# Fitting an antibody Fv to thioredoxin

An isoleucine on one helix of the target, a thioredoxin from Weeksellaceae, sits surrounded by aromatic rings of the starting antibody. All structures and binding outcomes here are computed predictions, with no affinity measurement behind them.

Target: MDLLEKIQSDKFYLIDFYAAWCAPCKMQVEILDDLQTKLPNHVEIIKIDVDLDKLNTIQFDAMYQVQGVPTLMLFHQGKLLWKHYGVKFGDDLLTIINQHVNN

Starting Fv: VH: EVQLLESGGGLVQPGGSLRLSCAASGFTFSKYVMYWVRQAPGKGLEWVSSINPVDGDTYYADSVKGRFTISRDNSKNTLYLQMNSLRAEDTAVYYCARRDYSPESEEADYWGQGTLVTVSS VL: DIQMTQSPSSLSASVGDRVTITCRASQSVSFYFNWYQQKPGKAPKLLIYAADILNSGVPSRFSGSGSGTDFTLTISSLQPEDFATYYCQQFKYYPHTFGQGTKLEIK

Modelled complex:
């Protein structure tokens, strides 16, 4: 999957860069799984294992700075709207996403 | 079909200035990190500078910080390196390069042929 | 700054030999690591990127391994066109640093 090409579409993409060895990342994945049922159809969650998907990780790190794991990035039409290093909890995350989607 | 062509090298006195250009073709220039690497005669490779395509942030080796400025002009598909206050140790072949690690890219990295800068009294 | 130390600095080998070149980073660079080949008067050519991925058009006798601090380039059966200088590079942290090079010469 070419992630850089994928994010060019009209959809909103919430990307989670994570690692299997990263304990906070497991919490973030659970939050995202729960959140996915509450998001509109034009918002898609993508989870990237930084150790297995090395090339997308390197490319996005070079362009947008993946400073560590977990890192969340929100994209629309190829533009980075919001970035967060660390765990972001569901209520705050839903609020942030809705602010960008509704603007 | 990717092509990078450096130009602007030459002989210059210490304290002088030069501007290098790197003309790009065969790819969407504006999407990629571009960088300069130099190689002094008979020596190894040294990264000089990079420019981020998204936010325009620039990065420099300590040896050139404050003297060199990287820039890009996406309308002309051209990367630049402005070199001021040149020193003898800046004598090198200067390469421009593109890095593309997209999973479906056929060429992850491409380098131009280089342009020689000689700083000598 | 991250130091990249290549071993050996130079190497003599015969056509058909297996050749191994190593590179050690002074701290972890994960898989943000490349191998380059350079022949006299030419620009460097990418061989291996992301530690172990063979670049398009590079012969399958070349391979890379490692992650973190210790990396290896292997040429399984040396060919006449493989005599060159080889450089490693990390690009995890700025400044992006190269190793000092390994000159591979015909015996």

Numbering runs sequentially along each chain and follows no antibody scheme. Binder residues are marked VH or VL; unmarked residues belong to the target.

The isoleucine is Ile58, and the rings are VH Tyr101, VL Phe31, VL Tyr32 and VL Phe91. Toward one end of its helix, VH Pro103, VL Tyr49 and VL Ile53 cover Leu55. Toward the other, CDR-H2 meets Ala62, Met63 and Tyr64. Salt bridges join VL Asp52 to Lys54 and VL Lys92 to Asp61. Each variant is built on, and compared with, the incumbent, meaning the best design so far.

## 1. VH Val33, VH Ser102 and VL Tyr32

Computationally, the binder carrying VH Val33→Arg, VH Ser102→Tyr and VL Tyr32→Phe binds far less favorably than the incumbent.

The variant cannot be placed reliably, so only the old contacts guide us. Arginine may crowd Ala62, where valine packed, and tyrosine adds bulk where serine only grazed the target. Phenylalanine lacks the hydroxyl needed for the hydrogen bond from VL Tyr32 to Asp61. Any of these could be responsible.

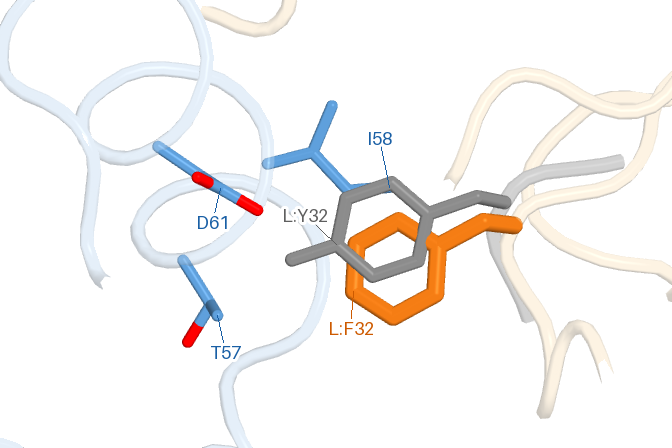
VL Tyr32→Phe, overlaid on the earlier pose near Thr57, Ile58 and Asp61, with the old side chain gray, the new one orange and target residues blue. Only one of the repeated predictions is pictured each time, with dashes for its possible hydrogen bonds; the text follows the consensus of the predictions, so the two can differ.

## 2. VL Asp52

The complex bearing VL Asp52→Gln is likely far looser than the incumbent's.

Glutamine is polar but neutral, so it cannot keep the salt bridge to Lys54. No trustworthy pose emerges, but this single change suggests that the charge pair matters.

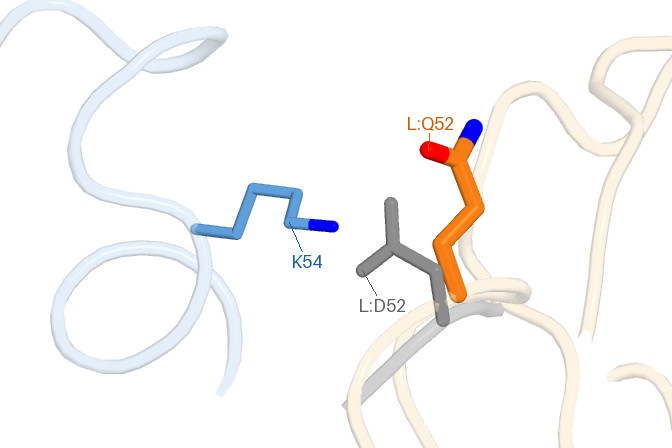
VL Asp52→Gln beside Lys54, overlaid on the earlier pose.

## 3. VH Ser102, VH Pro103 and VL Phe91

Put simply, VH Ser102→Gly, VH Pro103→Asn and VL Phe91→Glu are predicted to make this binder stick much less tightly.

The new arrangement is uncertain. Glycine and asparagine may slacken CDR-H3 where proline rested on Leu55 and Asn56, while glutamate replaces a ring against Ile58 with a charge that is costly to bury.

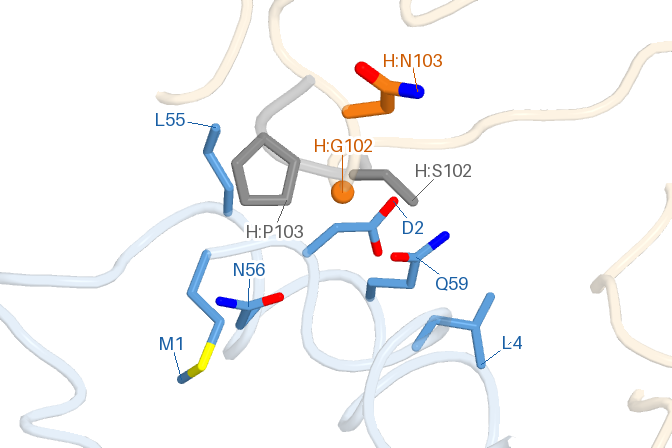
VH Pro103→Asn and VH Ser102→Gly near Asp2, Leu55, Asn56 and Gln59.

## 4. VH Pro103

When you put VH Pro103→Leu alone into the binder, predicted affinity falls sharply.

Leucine is hydrophobic and might seem a good partner for Leu55, yet the model finds no convincing pose. The position probably depends on proline's compact shape or its restraint of the backbone.

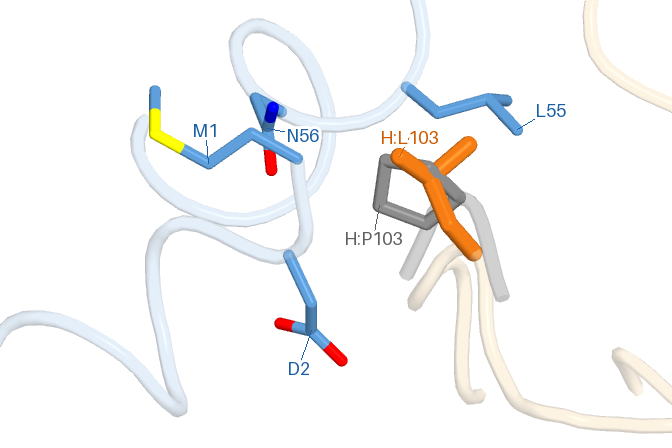
VH Pro103→Leu near Asp2, Leu55 and Asn56.

## 5. VH Val54, VH Asp55 and VH Pro103

If VH Val54→Thr, VH Asp55→Tyr and VH Pro103→Tyr are tested together, they should come out far behind the incumbent.

With no dependable structure, the lost proline is a natural suspect after variant 4. However, threonine also brings a hydroxyl to the packing against Met63 and Tyr64, and a large ring replaces an aspartate that only brushed Gln65.

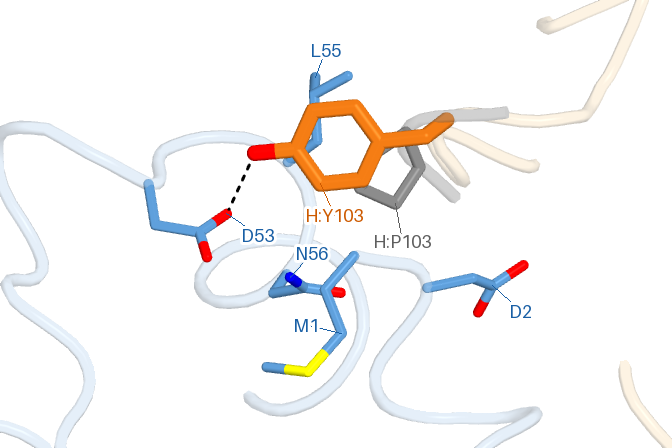
VH Pro103→Tyr near Asp2, Leu55 and Asn56.

## 6. VL Phe31

For VL Phe31→Tyr, the computed verdict is beneficial, and this variant becomes the incumbent.

The ring still lies against Val50, Lys54 and Ile58, and the residue now hydrogen-bonds to the backbone of Val50. The added hydroxyl likely explains the gain, since it reaches a polar partner without sacrificing existing packing.

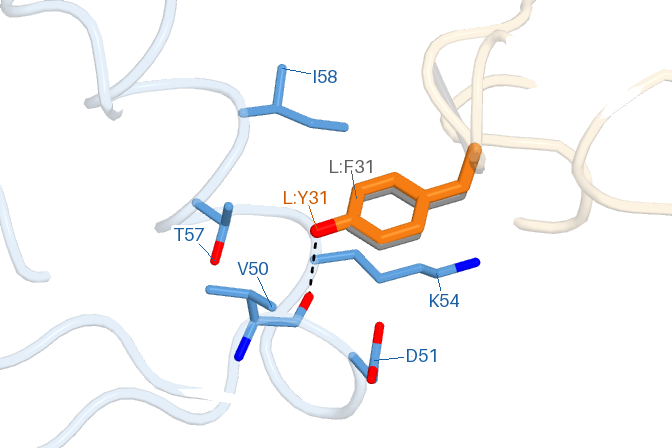
VL Phe31→Tyr near Val50, Lys54 and Ile58.

## 7. VH Tyr32, VH Pro103 and VL Ile53

Computationally, the binder carrying VH Tyr32→His, VH Pro103→Tyr and VL Ile53→Thr binds far less favorably than the incumbent.

Both the proline and the isoleucine covered Leu55, so that hydrophobic patch may be disrupted from both chains at once. VH Tyr32 only skimmed Leu4 and Gln59. The new pose is too uncertain to check this reading.

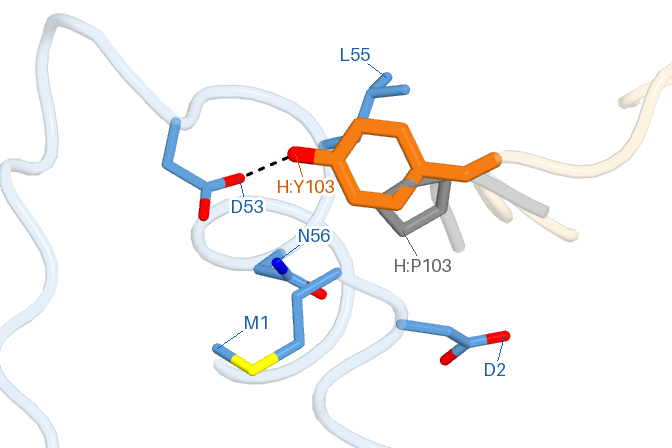
VH Pro103→Tyr with Asp2, Asp53, Leu55 and Asn56.

## 8. VH Arg99

The complex bearing VH Arg99→Phe is likely about as tight as the incumbent's, and the change is not kept.

Either side chain makes only glancing contact with Gln59, so the ring appears to add little here. Elsewhere in this model, VH Glu104 comes close to Asp2, placing like charges together.

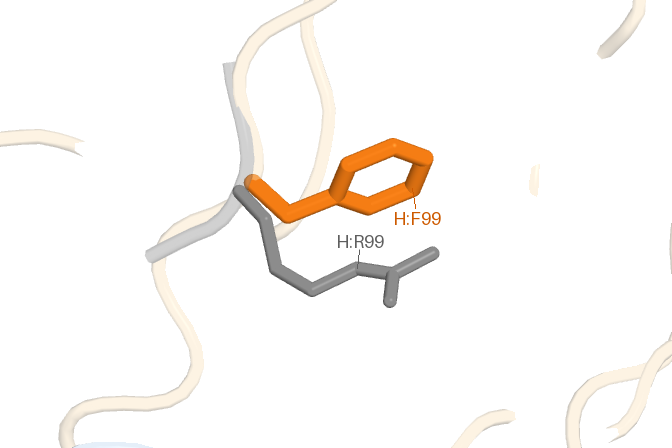
VH Arg99→Phe, with no target residue near enough to draw.

## 9. VH Pro53 and VH Val54

Put simply, VH Pro53→Leu with VH Val54→Ala is expected to make this binder stick much less tightly.

Leucine still reaches Met63, but the shorter alanine gives up valine's hold on Met63 and Tyr64. Other losses follow: VH Val33 leaves Ala62, VH Pro103 leaves Asp2, and VH Tyr101 loses its backbone hydrogen bond to Gln59. This spread suggests that CDR-H2 helps seat the other VH loops.

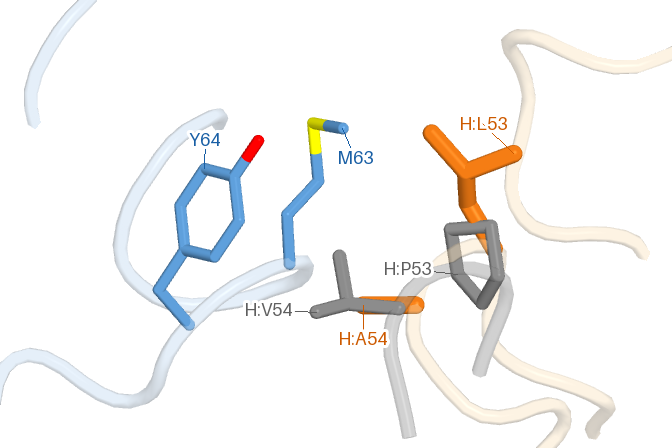
VH Val54→Ala and VH Pro53→Leu near Met63 and Tyr64.

## 10. VH Val33 and VH Glu104

When you put VH Val33→Leu and VH Glu104→Ser into the binder, predicted affinity rises. Both changes carry forward.

Glutamate lay against Asp2, acid against acid. The small, neutral serine hydrogen-bonds to Asp2 and Glu5, and its backbone also bonds to Asp2. VH Ser102 gains a hydrogen bond to Asp2 as well. Leucine, meanwhile, loses valine's steady contact with Ala62. The contacts make serine a plausible explanation, but neither change is tested alone.

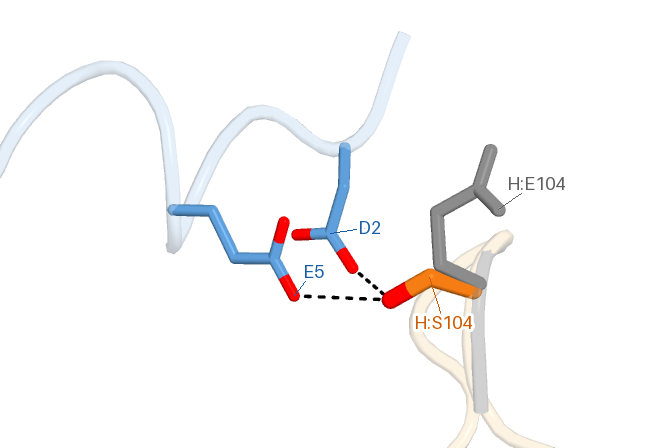
VH Glu104→Ser beside Asp2 and Glu5.

## 11. VH Arg99, VH Glu106 and VL Val29

If VH Arg99→Phe, VH Glu106→Lys and VL Val29→Ile are tested together, they should come out ahead of the incumbent. All three are kept.

Phenylalanine now nestles against Ile58 and Ala62, where arginine had no stable contact. VH Pro53 regains Met63, while VH Ser102 loses its bond to Asp2. The other two changed positions make no steady target contact before or after, though they could act through charge or loop shape.

The same phenylalanine made no clear difference in variant 8. Its new packing may depend on its companions or on the changes from variant 10, so the credit belongs to the set.

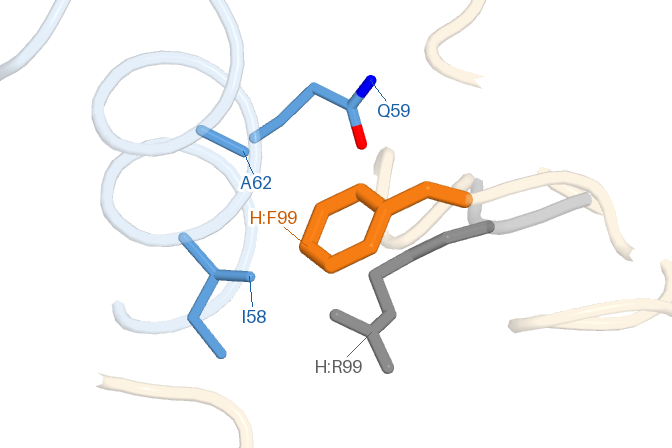
VH Arg99→Phe near Ile58, Gln59 and Ala62.

## 12. VH Phe99 and VL Tyr31

For VH Phe99→Trp with VL Tyr31→Phe, the computed verdict is detrimental.

Removing the hydroxyl forfeits the bond to the Val50 backbone, reversing variant 6 and probably contributing to the decline. Tryptophan keeps Ile58 and Ala62 and adds Gln59. The VH Ser102 backbone also bonds to Gln59, but VH Pro53 slips off Met63. Tryptophan's own effect remains unresolved.

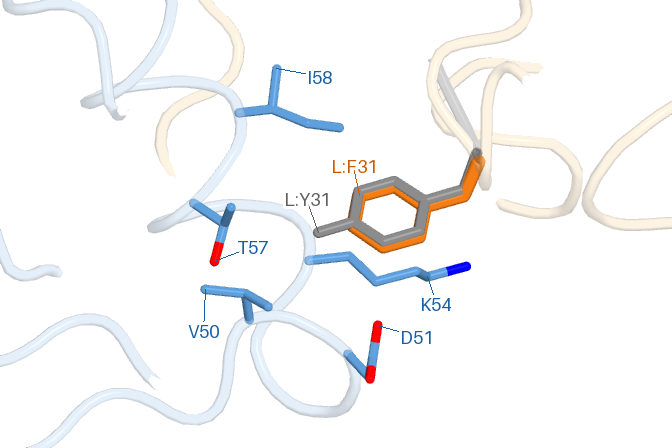
VL Tyr31→Phe near Val50, Lys54 and Ile58.

## 13. VH Phe99, VL Tyr32 and VL Tyr49

Computationally, the binder carrying VH Phe99→Leu, VL Tyr32→Val and VL Tyr49→Lys binds far less favorably than the incumbent.

Leucine retains Ala62 but not Ile58, and valine holds neither Ile58 nor Asp61. The framework lysine still lies against Leu55. The VL Lys92 salt bridge disappears, as do the backbone hydrogen bonds from VL Ala50 to Lys54 and VH Ser104 to Asp2. New CDR-H3 contacts with Leu55 and Gln59 apparently cannot make up for these losses.

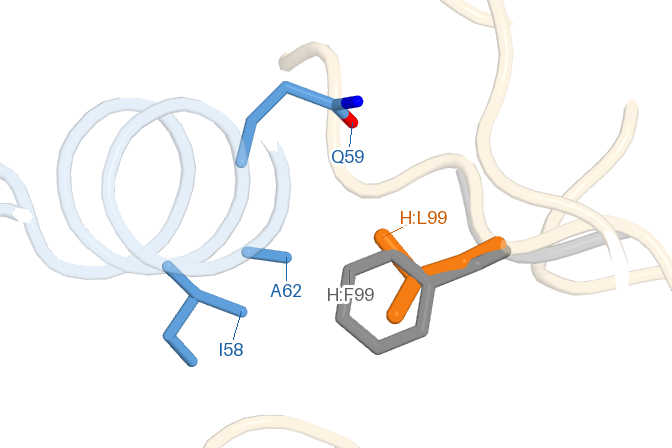
VH Phe99→Leu near Ile58, Gln59 and Ala62.

## 14. VH Leu33, VH Tyr101 and VH Pro103

The complex bearing VH Leu33→Ile, VH Tyr101→His and VH Pro103→Thr is likely far looser than the incumbent's.

Isoleucine gains packing on Ala62 and Met63, although VH Pro53 loses Met63, and histidine preserves tyrosine's contacts. Threonine, however, only grazes Asp2 and Leu55. Its neighbor VH Ser104 loses its backbone bond to Asp2 and its bond to Glu5, while VH Ser102 picks up Asp2. Proline may therefore help position the next residue, though this variant does not isolate it.

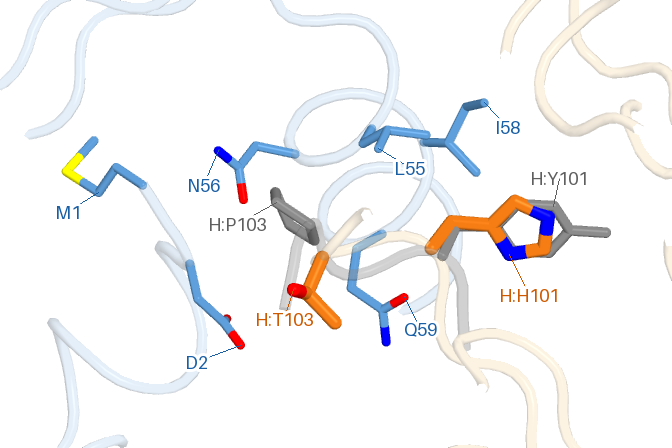
VH Tyr101→His and VH Pro103→Thr near Asp2, Leu55, Ile58 and Gln59.

## 15. VH Lys31

Put simply, VH Lys31→His is predicted to leave this binder sticking about as before, so the incumbent stays.

Both side chains rest against Gln8, suggesting that this CDR-H1 contact does not require lysine's charge. An added contact between VH Phe99 and Gln59 brings no evident benefit.

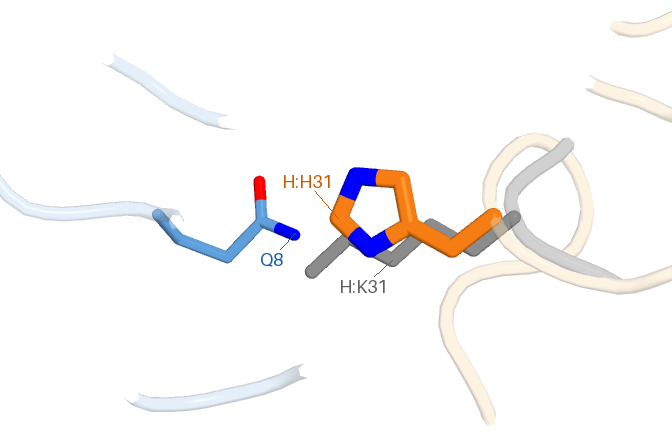
VH Lys31→His beside Gln8.

## 16. VL Tyr31

When you put VL Tyr31→Arg into the binder, predicted affinity falls steeply.

Tyrosine packed against Lys54 and Ile58 while bonding to the Val50 backbone. No reliable pose shows what arginine does, but it removes the ring and may bring a repelling positive charge near Lys54.

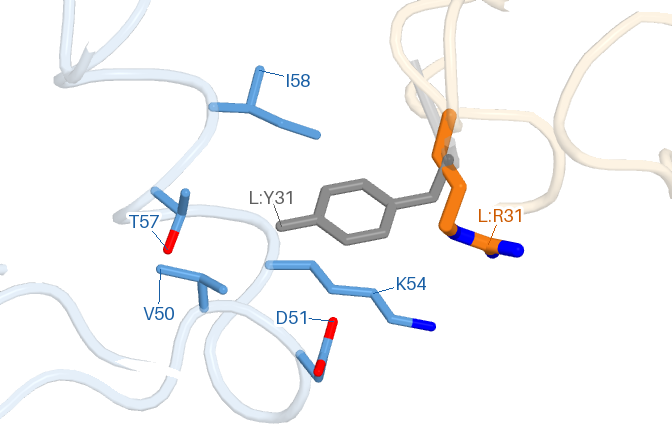
VL Tyr31→Arg near Val50, Lys54 and Ile58.

## The resulting design

Variant 11 is the best overall and is predicted to bind far better than the start. It carries VH Val33→Leu, VH Arg99→Phe, VH Glu104→Ser, VH Glu106→Lys, VL Val29→Ile and VL Phe31→Tyr.

Final Fv: VH: EVQLLESGGGLVQPGGSLRLSCAASGFTFSKYLMYWVRQAPGKGLEWVSSINPVDGDTYYADSVKGRFTISRDNSKNTLYLQMNSLRAEDTAVYYCARFDYSPSSKEADYWGQGTLVTVSS VL: DIQMTQSPSSLSASVGDRVTITCRASQSISYYFNWYQQKPGKAPKLLIYAADILNSGVPSRFSGSGSGTDFTLTISSLQPEDFATYYCQQFKYYPHTFGQGTKLEIK

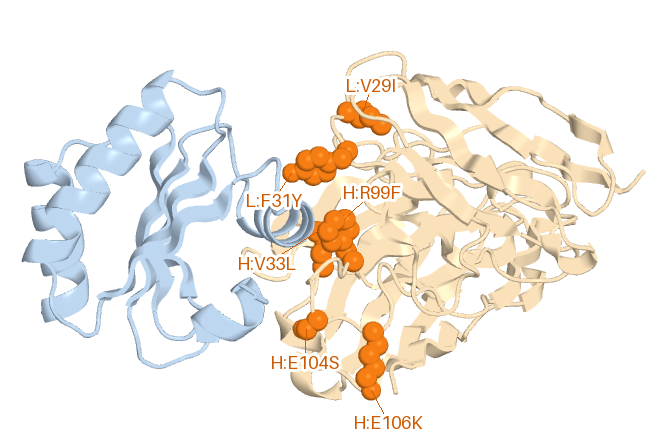
The final complex, with the target pale blue, the binder pale orange and side chains that differ from the start as orange spheres.

## What this target wants

The predictions favor an aromatic enclosure for Ile58, formed by VH Phe99, VH Tyr101, VL Tyr31, VL Tyr32 and VL Phe91. The two VL tyrosines also hydrogen-bond to the Val50 backbone and Asp61, respectively, and the hydroxyl of VL Tyr31 is the only gain shown by a lone change.

Around that center, they favor nonpolar packing from VH Pro103, VL Tyr49 and VL Ile53 on Leu55, and from VH Pro53 and VH Val54 on Met63. Charged target residues are best met by complementary partners: VL Asp52 for Lys54, VL Lys92 for Asp61, and a small, neutral hydrogen-bond donor such as VH Ser104 for Asp2 and Glu5.

The clearest predicted mistakes are replacing VH Pro103, neutralizing VL Asp52 and exchanging VL Tyr31 for arginine. With less certainty, because the changes came in groups, the predictions also disfavor stripping rings from around Ile58, shortening VH Val54 and leaving an acid beside Asp2.